# Antibody recognition of a charged and aromatic surface on a SleB-domain hydrolase

A surface that mixes acids, bases, exposed backbone and aromatic rings poses a difficult problem for a binder. Each polar group it covers loses water and needs a new partner, while the nonpolar groups nearby need a close fit. The target here, a bacterial cell wall hydrolase SleB domain-containing protein, presents such a surface to a ranked series of antibody Fv variants. All structures and effects on binding are a prediction model's presumably reasonable estimates, and none is measured.

Target sequence: MTINYKSAPDIAARTAWGEARGEGAPGMQAVLNVVANRAAQPCWWGRSILSVCLKAEQFSCWNENDPNREKLLAVTEADPEFVTASSLAESLVAGTLADITGGADHYYSAFIAAPGWTIGRKPTAHIGHQLFYRLGPYGRALEASA

Starting design: VH: QVQLQESGPGLVKPSETLSLTCTVSGFSVDDYHWHWVRQAPGKGLEWLGVIMFGGKTKYNTPFTSRLTISVDTSKNQFSLKLSSVTAADTAVYYCARDQYSGFEHWGQGTLVTVSS VL: EIVLTQSPDFQSVTPKEKVTITCRASQSVDDYLHWYQQKPDQSPKLLIKHASTLQSGIPSRFSGSGSGTDFTLTINSLEAEDAATYYCQQFRKGPMTFGQGTKLEIK

Here is the predicted structure of the unmutated complex.
């Protein structure tokens, strides 16, 4: 199967699924909220839903050696979590996806040590195993958000 | 409905490897976080580790050298191997699913006794 | 590692009374604190998630409160079937940890 890297709804769905399928619908929605919030304030992280999702090293599921990469390239609507991700991505593209993150533009997984950029800051949301932060463009000293 | 069922030998000899399998129905094992938790007789709950969607694992510190958690997507199962067991590893072992709100689904538990 | 300390370890209780169980974390867990009920020979059952959110299907006599380091589980009018061991659990920071448990028995 060939991925259309110009389909914003498809790429957004794959990003949400690869980053957060184990966090359920709210977790996938929250990842897409970060995508939307970044796209609404264009800077180093991208200018559009598509470019934000595909920005090198920002969503680890797209990294060449990430164990989720081959899975996200192969997933279809046979996977119920991908059906959910696709529905959320259509809402994102339509501009109707509610923001449950408090305007977050960064997050990290509680499974890993807190990144340095969290020091002295409070999360704006805790959704599943992910902690969300609104840092703005100058939070560029990012640790991996996954 | 999500169903979790532990299976494996109930008796293991000291120094051998304890091996358990959790069979999952209702959901794809590849889409969620899967945990092992144990409870020694008369004692509290002890978290052993997790296998996350995509296959990454995290283990509780005392078990990092002895514990392996793995997934078999073709059988929709995940498994525990605990090597070099002693009597201190005698416990009821539970598998559990975690998504975004704690451990909502647990297996029934299986007692594993480590004895000569 | 975050240590969760429950109080009391054991309590003998009378039906219809209010029961309070506490859980103290060695460092802040924000609201990433969950409560489980475990009856004899049964698996644990999730009661309260994120400190105060009642799990679907759990009777309204159960409630939770607190944030940061100090948390409370309350049973507002104890029923006989509430005799069980109760555990708090955190996942703010790995490794995941449980409290030592609080056993409730009926007088």
């Amino acid at each position: 199967m060939t991925i259309n890297y110009k389909s914003a709804p498809d790429i957004a769905a794959r990003t949400a699924w690869g980053e957060a399928r184990g966090e359920g619908a709210p977790g996938m929605q929250a990842v897409l909220n970060v995508v939307a919030n970044r796209a609404a304030q264009p800077c180093w992280w991208g200018r559009s839903i598509l470019s934000v999702c595909l920005k090198a090293e920002q969503f680890s599921c797209w990294n060449e050696n990430d164990p989720n990469r081959e899975k996200l390239l192969a997933v279809t609507e046979a996977d119920p979590e991908f059906v959910t991700a696709s529905s959320l991505a259509e809402s994102l593209v339509a501009g109707t996806l509610a923001d449950i993150t408090g305007g977050a533009d960064h997050y990290y997984s509680a499974f890993i040590a807190a990144p340095g950029w969290t020091i002295g800051r409070k999360p704006t949301a805790h959704i599943g195993h992910q902690l969300f932060y609104r840092l703005g463009p100058y939070g560029r000293a990012l640790e991996a958000s996954a | 409905q999500v169903q979790l069922q532990e299976s494996g030998p109930g008796l293991v000899k000291p120094s051998e490897t304890l091996s358990l399998t959790c069979t999952v129905s209702g959901f794809s094992v590849d889409d969620y976080h899967w945990h092992w938790v144990r409870q020694a007789p008369g004692k509290g709950l002890e978290w052993l580790g997790v296998i996350m969607f995509g296959g990454k694992t995290k283990y509780n510190t005392p078990f990092t050298s002895r514990l392996t958690i793995s997934v078999d997507t073709s059988k929709n199962q995940f498994s525990l191997k605990l090597s070099s067991v002693t009597a201190a590893d005698t416990a009821v072992y539970y598998c559990a699913r975690d998504q975004y709100s704690g451990f909502e689904h647990w297996g029934q538990g299986t007692l594993v006794t480590v004895s000569s | 590692e975050i240590v969760l300390t429950q109080s009391p370890d054991f309590q003998s209780v009378t039906p219809k009374e209010k029961v309070t169980i506490t859980c103290r974390a060695s460092q802040s867990v924000d609201d990433y604190l969950h409560w489980y009920q475990q009856k004899p020979d049964q698996s644990p059952k999730l009661l309260i998630k994120h400190a105060s959110t009642l799990q679907s299907g759990i009777p309204s006599r159960f409630s939770g409160s607190g944030s940061g380091t100090d948390f409370t589980l309350t049973i507002n009018s104890l029923e006989a079937e509430d005799a069980a061991t109760y555990y708090c659990q955190q996942f703010r920071k790995g490794p995941m940890t449980f409290g030592q448990g609080t056993k409730l028995e009926i007088k």

Numbering runs sequentially along each chain and follows no antibody convention. At the start, heavy-chain D30 and D31 form salt bridges with target R21, and D30 also pairs with target K71. Heavy-chain Y32, H33 and D98 hydrogen-bond to target E81, E23 and H129, respectively, while both chains meet target F111. Each variant is made from, and compared with, the best design so far, called the working design.

## 1. Heavy-chain Q99→Y

The predicted affinity conferred by heavy-chain Q99→Y, in CDR-H3, trails that of the working design by a wide margin. The glutamine only grazes target G22, E23 and G24. Tyrosine offers a broader surface, but the variant cannot be placed reliably on the target, so no contacts explain the loss. The starting design stays.

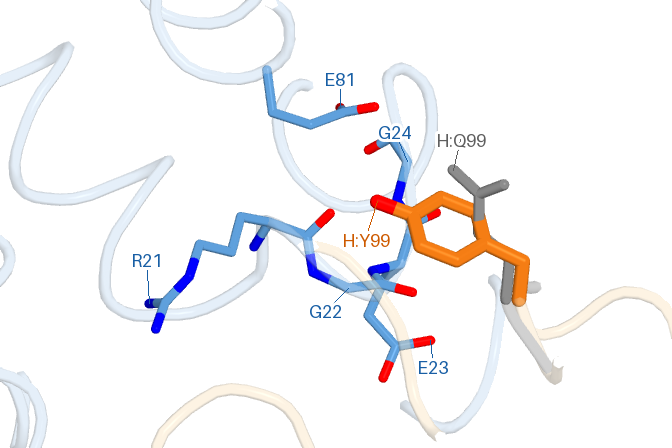
Heavy-chain Q99→Y, overlaid on the earlier design's pose, with the old side chain in gray, the new one in orange and target R21, G22, E23, G24 and E81 in blue. These views use one predicted model apiece and draw its polar contacts as dashes; a bond that most other predictions lack is treated as absent in the text.

## 2. Heavy-chain D31→N

The net result of heavy-chain D31→N, in CDR-H1, is poorer predicted binding. The aspartate forms a salt bridge with target R21 and a backbone hydrogen bond with target G22, but lies near the like charge of target D79. A neutral amide would remove both attraction and repulsion. With no dependable model of the new complex, their balance is unclear, and D31 is retained.

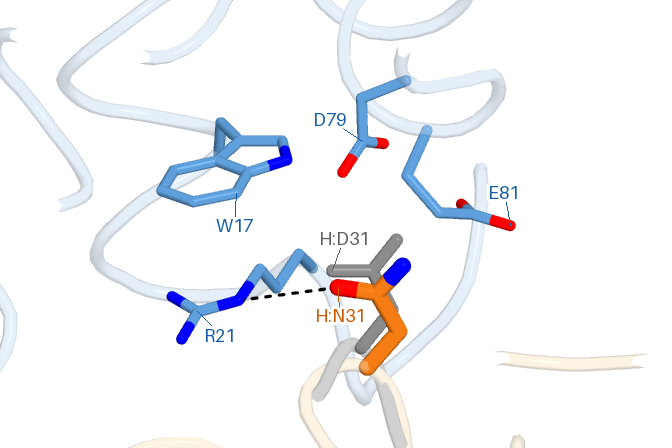
Heavy-chain D31→N beside target W17, R21, D79 and E81.

## 3. Light-chain R92→Y

Next to the working design, the light-chain R92→Y variant is predicted to bind the target better. This CDR-L3 position exchanges a contact with target L131 for one with target H126. An aromatic ring plausibly suits the flat histidine side chain, and it is less costly to immobilize than a flexible arginine. Y92 is carried forward.

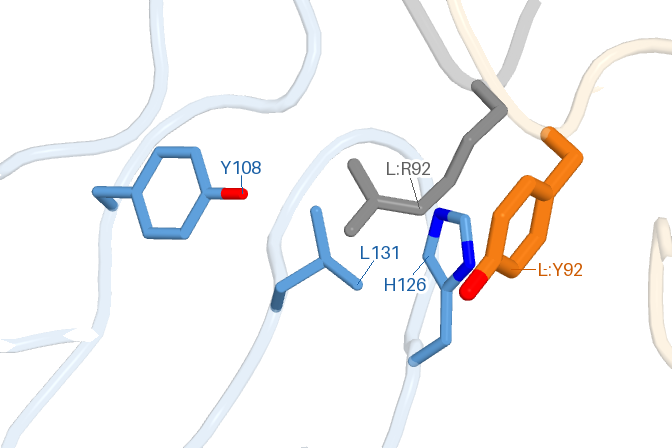
Light-chain R92→Y with target Y108, H126 and L131.

## 4. Heavy-chain D30→S and H33→N

The computed affinity conferred by heavy-chain D30→S and H33→N falls far below that of the working design. In CDR-H1, D30 pairs with target R21 and K71, while H33 hydrogen-bonds to target E23 and rests against F111 and H129. The variant has no well-defined bound arrangement. Losing the charge, the ring or both may be responsible, and neither replacement is kept.

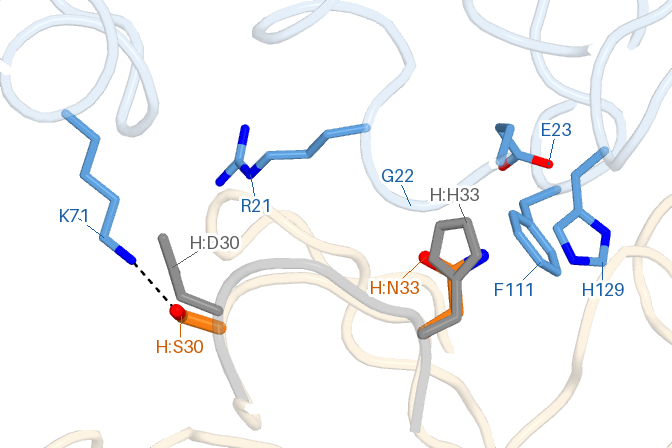
Heavy-chain D30→S and H33→N among target R21, E23, K71, F111 and H129.

## 5. Heavy-chain Q99→Y alongside light-chain Y92

For heavy-chain Q99→Y in the present background, the outcome is improved predicted binding. Where glutamine merely brushes target G24, tyrosine lies against target G22, G24 and E81 and hydrogen-bonds to E81. Glycines leave the backbone exposed, which probably lets the ring approach closely. The salt bridge between heavy-chain D30 and target R21 is lost.

Only light-chain Y92 distinguishes this variant from design 1, and the contacts do not explain the reversal. Y99 joins the working design.

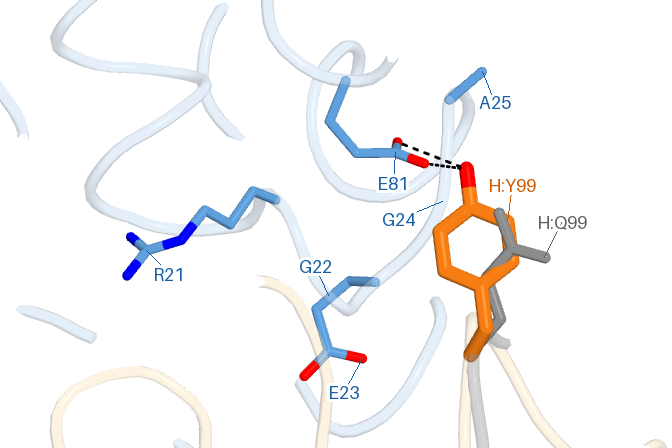
Heavy-chain Q99→Y beside target R21 through A25 and E81.

## 6. Heavy-chain Y32→R, G54→A and D98→M

Compared with the working design, the variant carrying heavy-chain Y32→R, G54→A and D98→M is expected to bind far worse. Beforehand, Y32 hydrogen-bonds to target E81 and D98 to target H129, while G54 in CDR-H2 skims target R21, P67 and N68. Methionine cannot reproduce the aspartate's polar interaction, but no reliable complex emerges and the three effects cannot be separated. All three replacements are dropped.

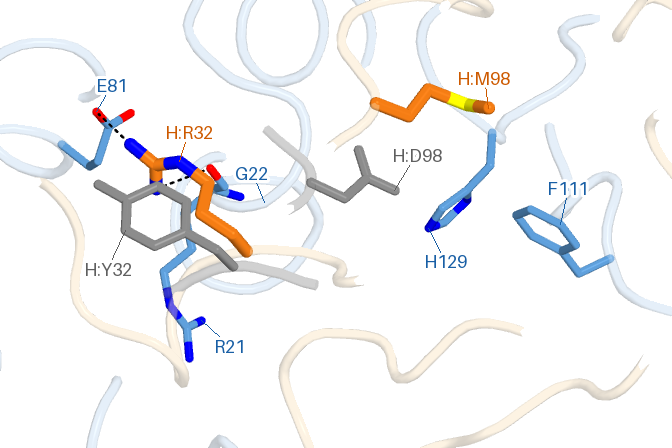
Heavy-chain Y32→R and D98→M with target R21, G22, E81, F111 and H129.

## 7. Heavy-chain D31→N and Y100→H

The modelled affinity conferred by heavy-chain D31→N and Y100→H exceeds that of the working design. N31 gives up the salt bridge but hydrogen-bonds to target R21 and D79, turning a repulsive neighbor into a partner. In CDR-H3, H100 keeps the tyrosine's contacts with target E23, P26 and G128, while losing I127 and a backbone hydrogen bond to G22. The backbone of heavy-chain G54 also gains a hydrogen bond to target N68.

Both replacements are carried forward. Although D31→N alone fares worse in design 2, the background has changed, so the gain cannot be assigned to H100.

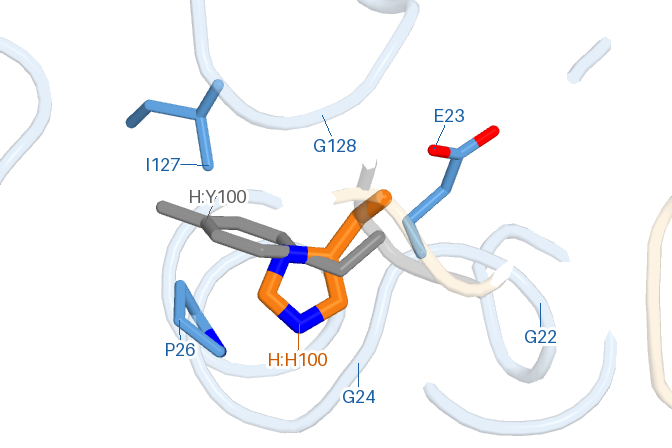
Heavy-chain Y100→H near target G22, E23, P26, I127 and G128.

## 8. Heavy-chain N31→D and H33→Y, light-chain F91→L

Taken together, heavy-chain N31→D and H33→Y with light-chain F91→L give improved predicted binding. D31 recovers its salt bridge to target R21, along with its proximity to D79. Y33 preserves the histidine's hydrogen bond to target E23 and contact with F111, and also fits against G22, E23 and H129. Light-chain L91 meets target H129 as phenylalanine does, and heavy-chain S101 gains a hydrogen bond to the backbone of target G128.

The wider reach of Y33 is a plausible explanation, though no variant isolates it. All three replacements enter the working design.

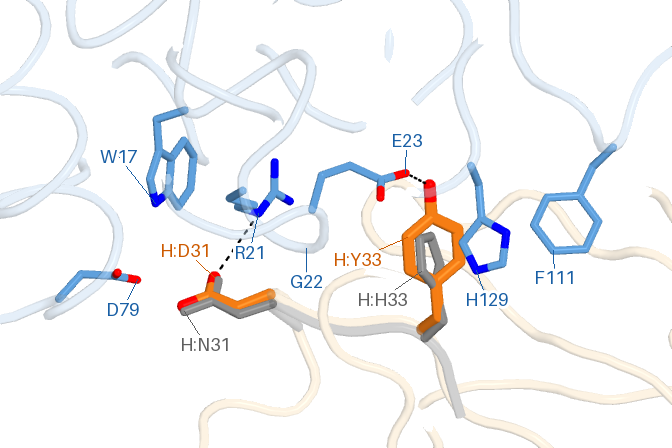
Heavy-chain N31→D and H33→Y with target R21, G22, E23, D79, F111 and H129.

## 9. Heavy-chain D30→S and D98→S

Relative to the working design, the heavy-chain D30→S and D98→S variant is predicted to bind much more weakly. D30 forms a salt bridge with target K71, and D98 hydrogen-bonds to target H129. Serine is shorter and uncharged, so it may sustain neither interaction, although there is no trustworthy bound structure to confirm this. Both aspartates stay.

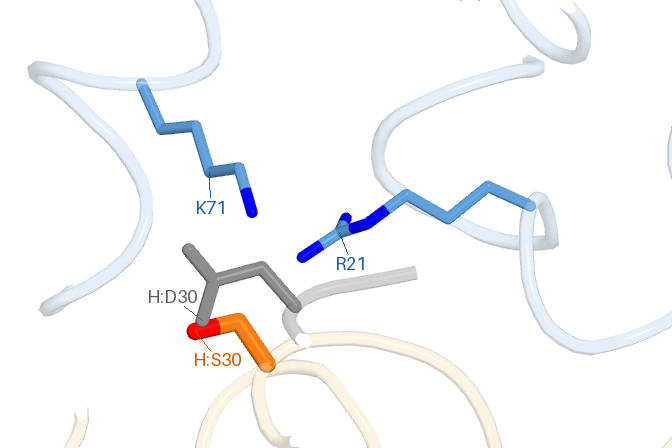
Heavy-chain D30→S beside target R21 and K71.

## 10. Heavy-chain H100→G and light-chain L91→F

The expected affinity conferred by heavy-chain H100→G and light-chain L91→F surpasses that of the working design. In that design, H100 contacts target E23, P26 and I127 and hydrogen-bonds to the backbones of G22 and E23. Glycine keeps only the backbone bond to G22. Light-chain F91 maintains contact with target H129, heavy-chain Y99 gains contact with target E23, and heavy-chain S101 leaves target G128.

Glycine may let CDR-H3 settle more comfortably, or the restored phenylalanine may suit target H129 better than leucine does. Both replacements are kept.

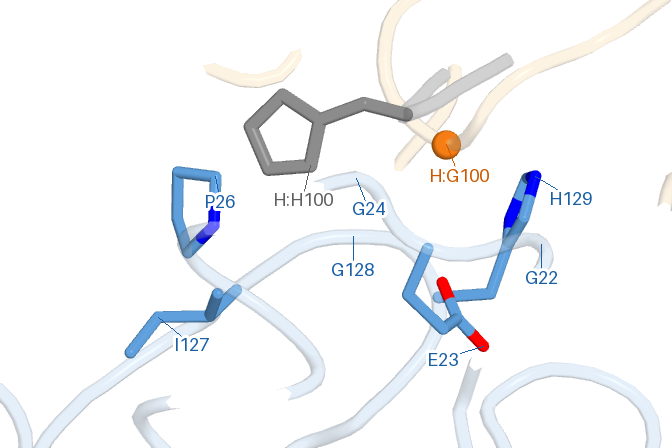
Heavy-chain H100→G near target G22, E23, P26, I127 and G128.

## 11. Heavy-chain G54→A and G100→L

The net result of heavy-chain G54→A and G100→L is much poorer predicted binding. A54 reaches target N68, and L100 meets target P26 but lacks the backbone bond to G22. Heavy-chain Y99 loses its contacts with target G22, E23 and G24, a loss apparently not offset as heavy-chain D30 and S101 regain bonds to target R21 and G128, respectively.

Either replacement could disturb the fit, and size alone is an unlikely explanation at position 100, which also accommodates tyrosine and histidine. Both glycines remain.

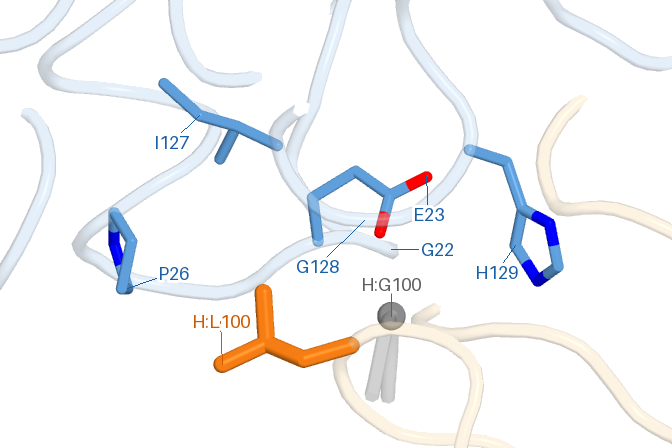
Heavy-chain G100→L with target G22, E23, P26 and I127 through H129.

## 12. Heavy-chain Y32→F, light-chain D30→S and G94→R

Next to the working design, the variant combining heavy-chain Y32→F with light-chain D30→S and G94→R is modelled as binding far worse. F32 still touches target E81 but has no hydroxyl to bond with it. Light-chain R94 trades the glycine's backbone hydrogen bond with target A110 for contact with F111 and a bond to its backbone. Light-chain position 30, in CDR-L1, makes no persistent target contact in either form. The lost hydrogen bonds are plausible causes, but their shares are unknown, and the variant is set aside.

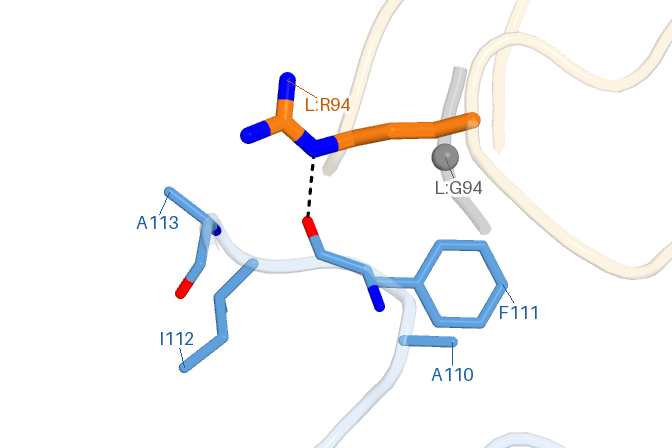
Light-chain G94→R beside target A110, F111, I112 and A113.

## 13. Heavy-chain Y99→D

The predicted affinity conferred by heavy-chain Y99→D lags far behind that of the working design. Tyrosine covers target G22 through G24 and hydrogen-bonds to E81, whereas aspartate scarcely reaches G22 and E23. Heavy-chain D31 and G100 also lose their backbone bonds to target G22, and heavy-chain Y32 no longer rests against target E81. A short acid probably both leaves a gap and sits poorly near the target's glutamates. Y99 is retained.

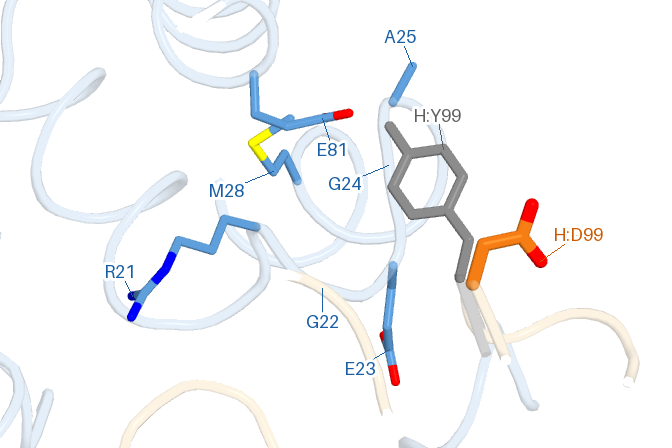
Heavy-chain Y99→D with target R21 through A25, M28 and E81.

## 14. Heavy-chain Y99→K and light-chain Y32→V

For heavy-chain Y99→K with light-chain Y32→V, the outcome is much poorer computed binding. Lysine forms a salt bridge with target E81 but gives up the tyrosine's coverage of G22 through G24, and heavy-chain D31 and G100 again lose their backbone bonds to target G22. In CDR-L1, V32 still touches target H126 but no longer bonds to its backbone.

New contacts from heavy-chain Y32 to target G22 and light-chain Y92 to target L131 appear insufficient to compensate. Either lost tyrosine could account for the decline, and both are kept.

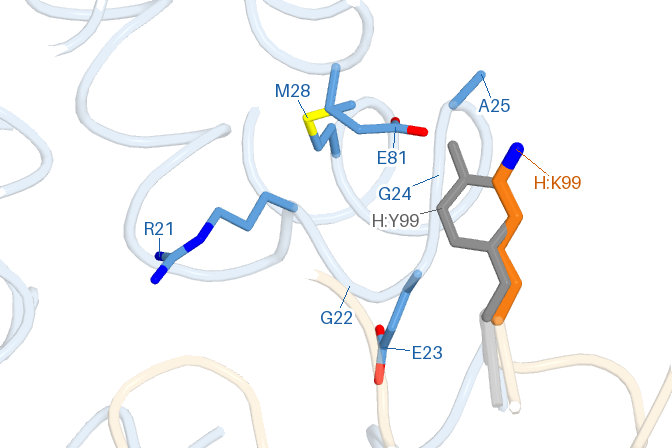
Heavy-chain Y99→K beside target R21 through A25, M28 and E81.

## The final design and the site's preferences

Design 10 is the best of the series and is predicted to bind far better than the start. It differs from the start by heavy-chain H33→Y, Q99→Y and Y100→G and light-chain R92→Y, and its interface is modelled with confidence.

Final design: VH: QVQLQESGPGLVKPSETLSLTCTVSGFSVDDYYWHWVRQAPGKGLEWLGVIMFGGKTKYNTPFTSRLTISVDTSKNQFSLKLSSVTAADTAVYYCARDYGSGFEHWGQGTLVTVSS VL: EIVLTQSPDFQSVTPKEKVTITCRASQSVDDYLHWYQQKPDQSPKLLIKHASTLQSGIPSRFSGSGSGTDFTLTINSLEAEDAATYYCQQFYKGPMTFGQGTKLEIK

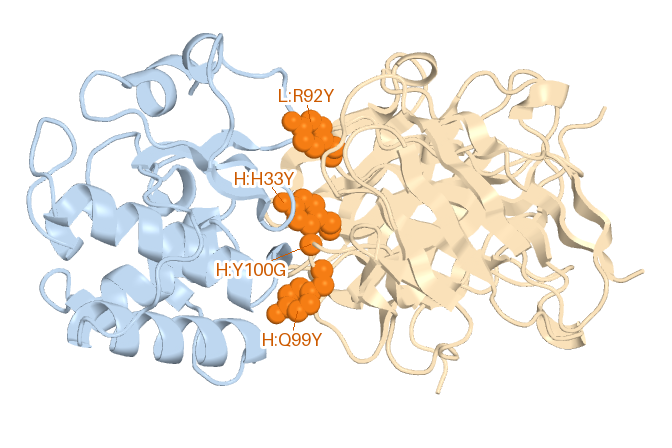
The whole final complex, with the target in pale blue, the binder in pale orange and side chains that differ from the start as orange spheres.

The predictions favor tyrosine at heavy-chain 99, covering target G22 through G24 and bonding to E81, together with tyrosine at light-chain 92 against target H126. Single replacements support both choices, although the benefit of Y99 appears only with Y92 present. Combined replacements suggest, less firmly, tyrosines at heavy-chain 32 and 33 for target E81 and E23, tyrosine at light-chain 32 for target H126, and phenylalanine at light-chain 91 for target H129.

Around these rings, the predictions favor aspartates at heavy-chain 30, 31 and 98, facing target K71, R21 and H129, with asparagine workable at 31 in some backgrounds. They also lean toward glycines at heavy-chain 54 and 100 and light-chain 94, where the backbone approaches the target. They disfavor a charged residue at heavy-chain 99, combinations that remove the acids at heavy-chain 30 or 98, and new side-chain contacts gained at the expense of the ring's fit over target G22 through G24.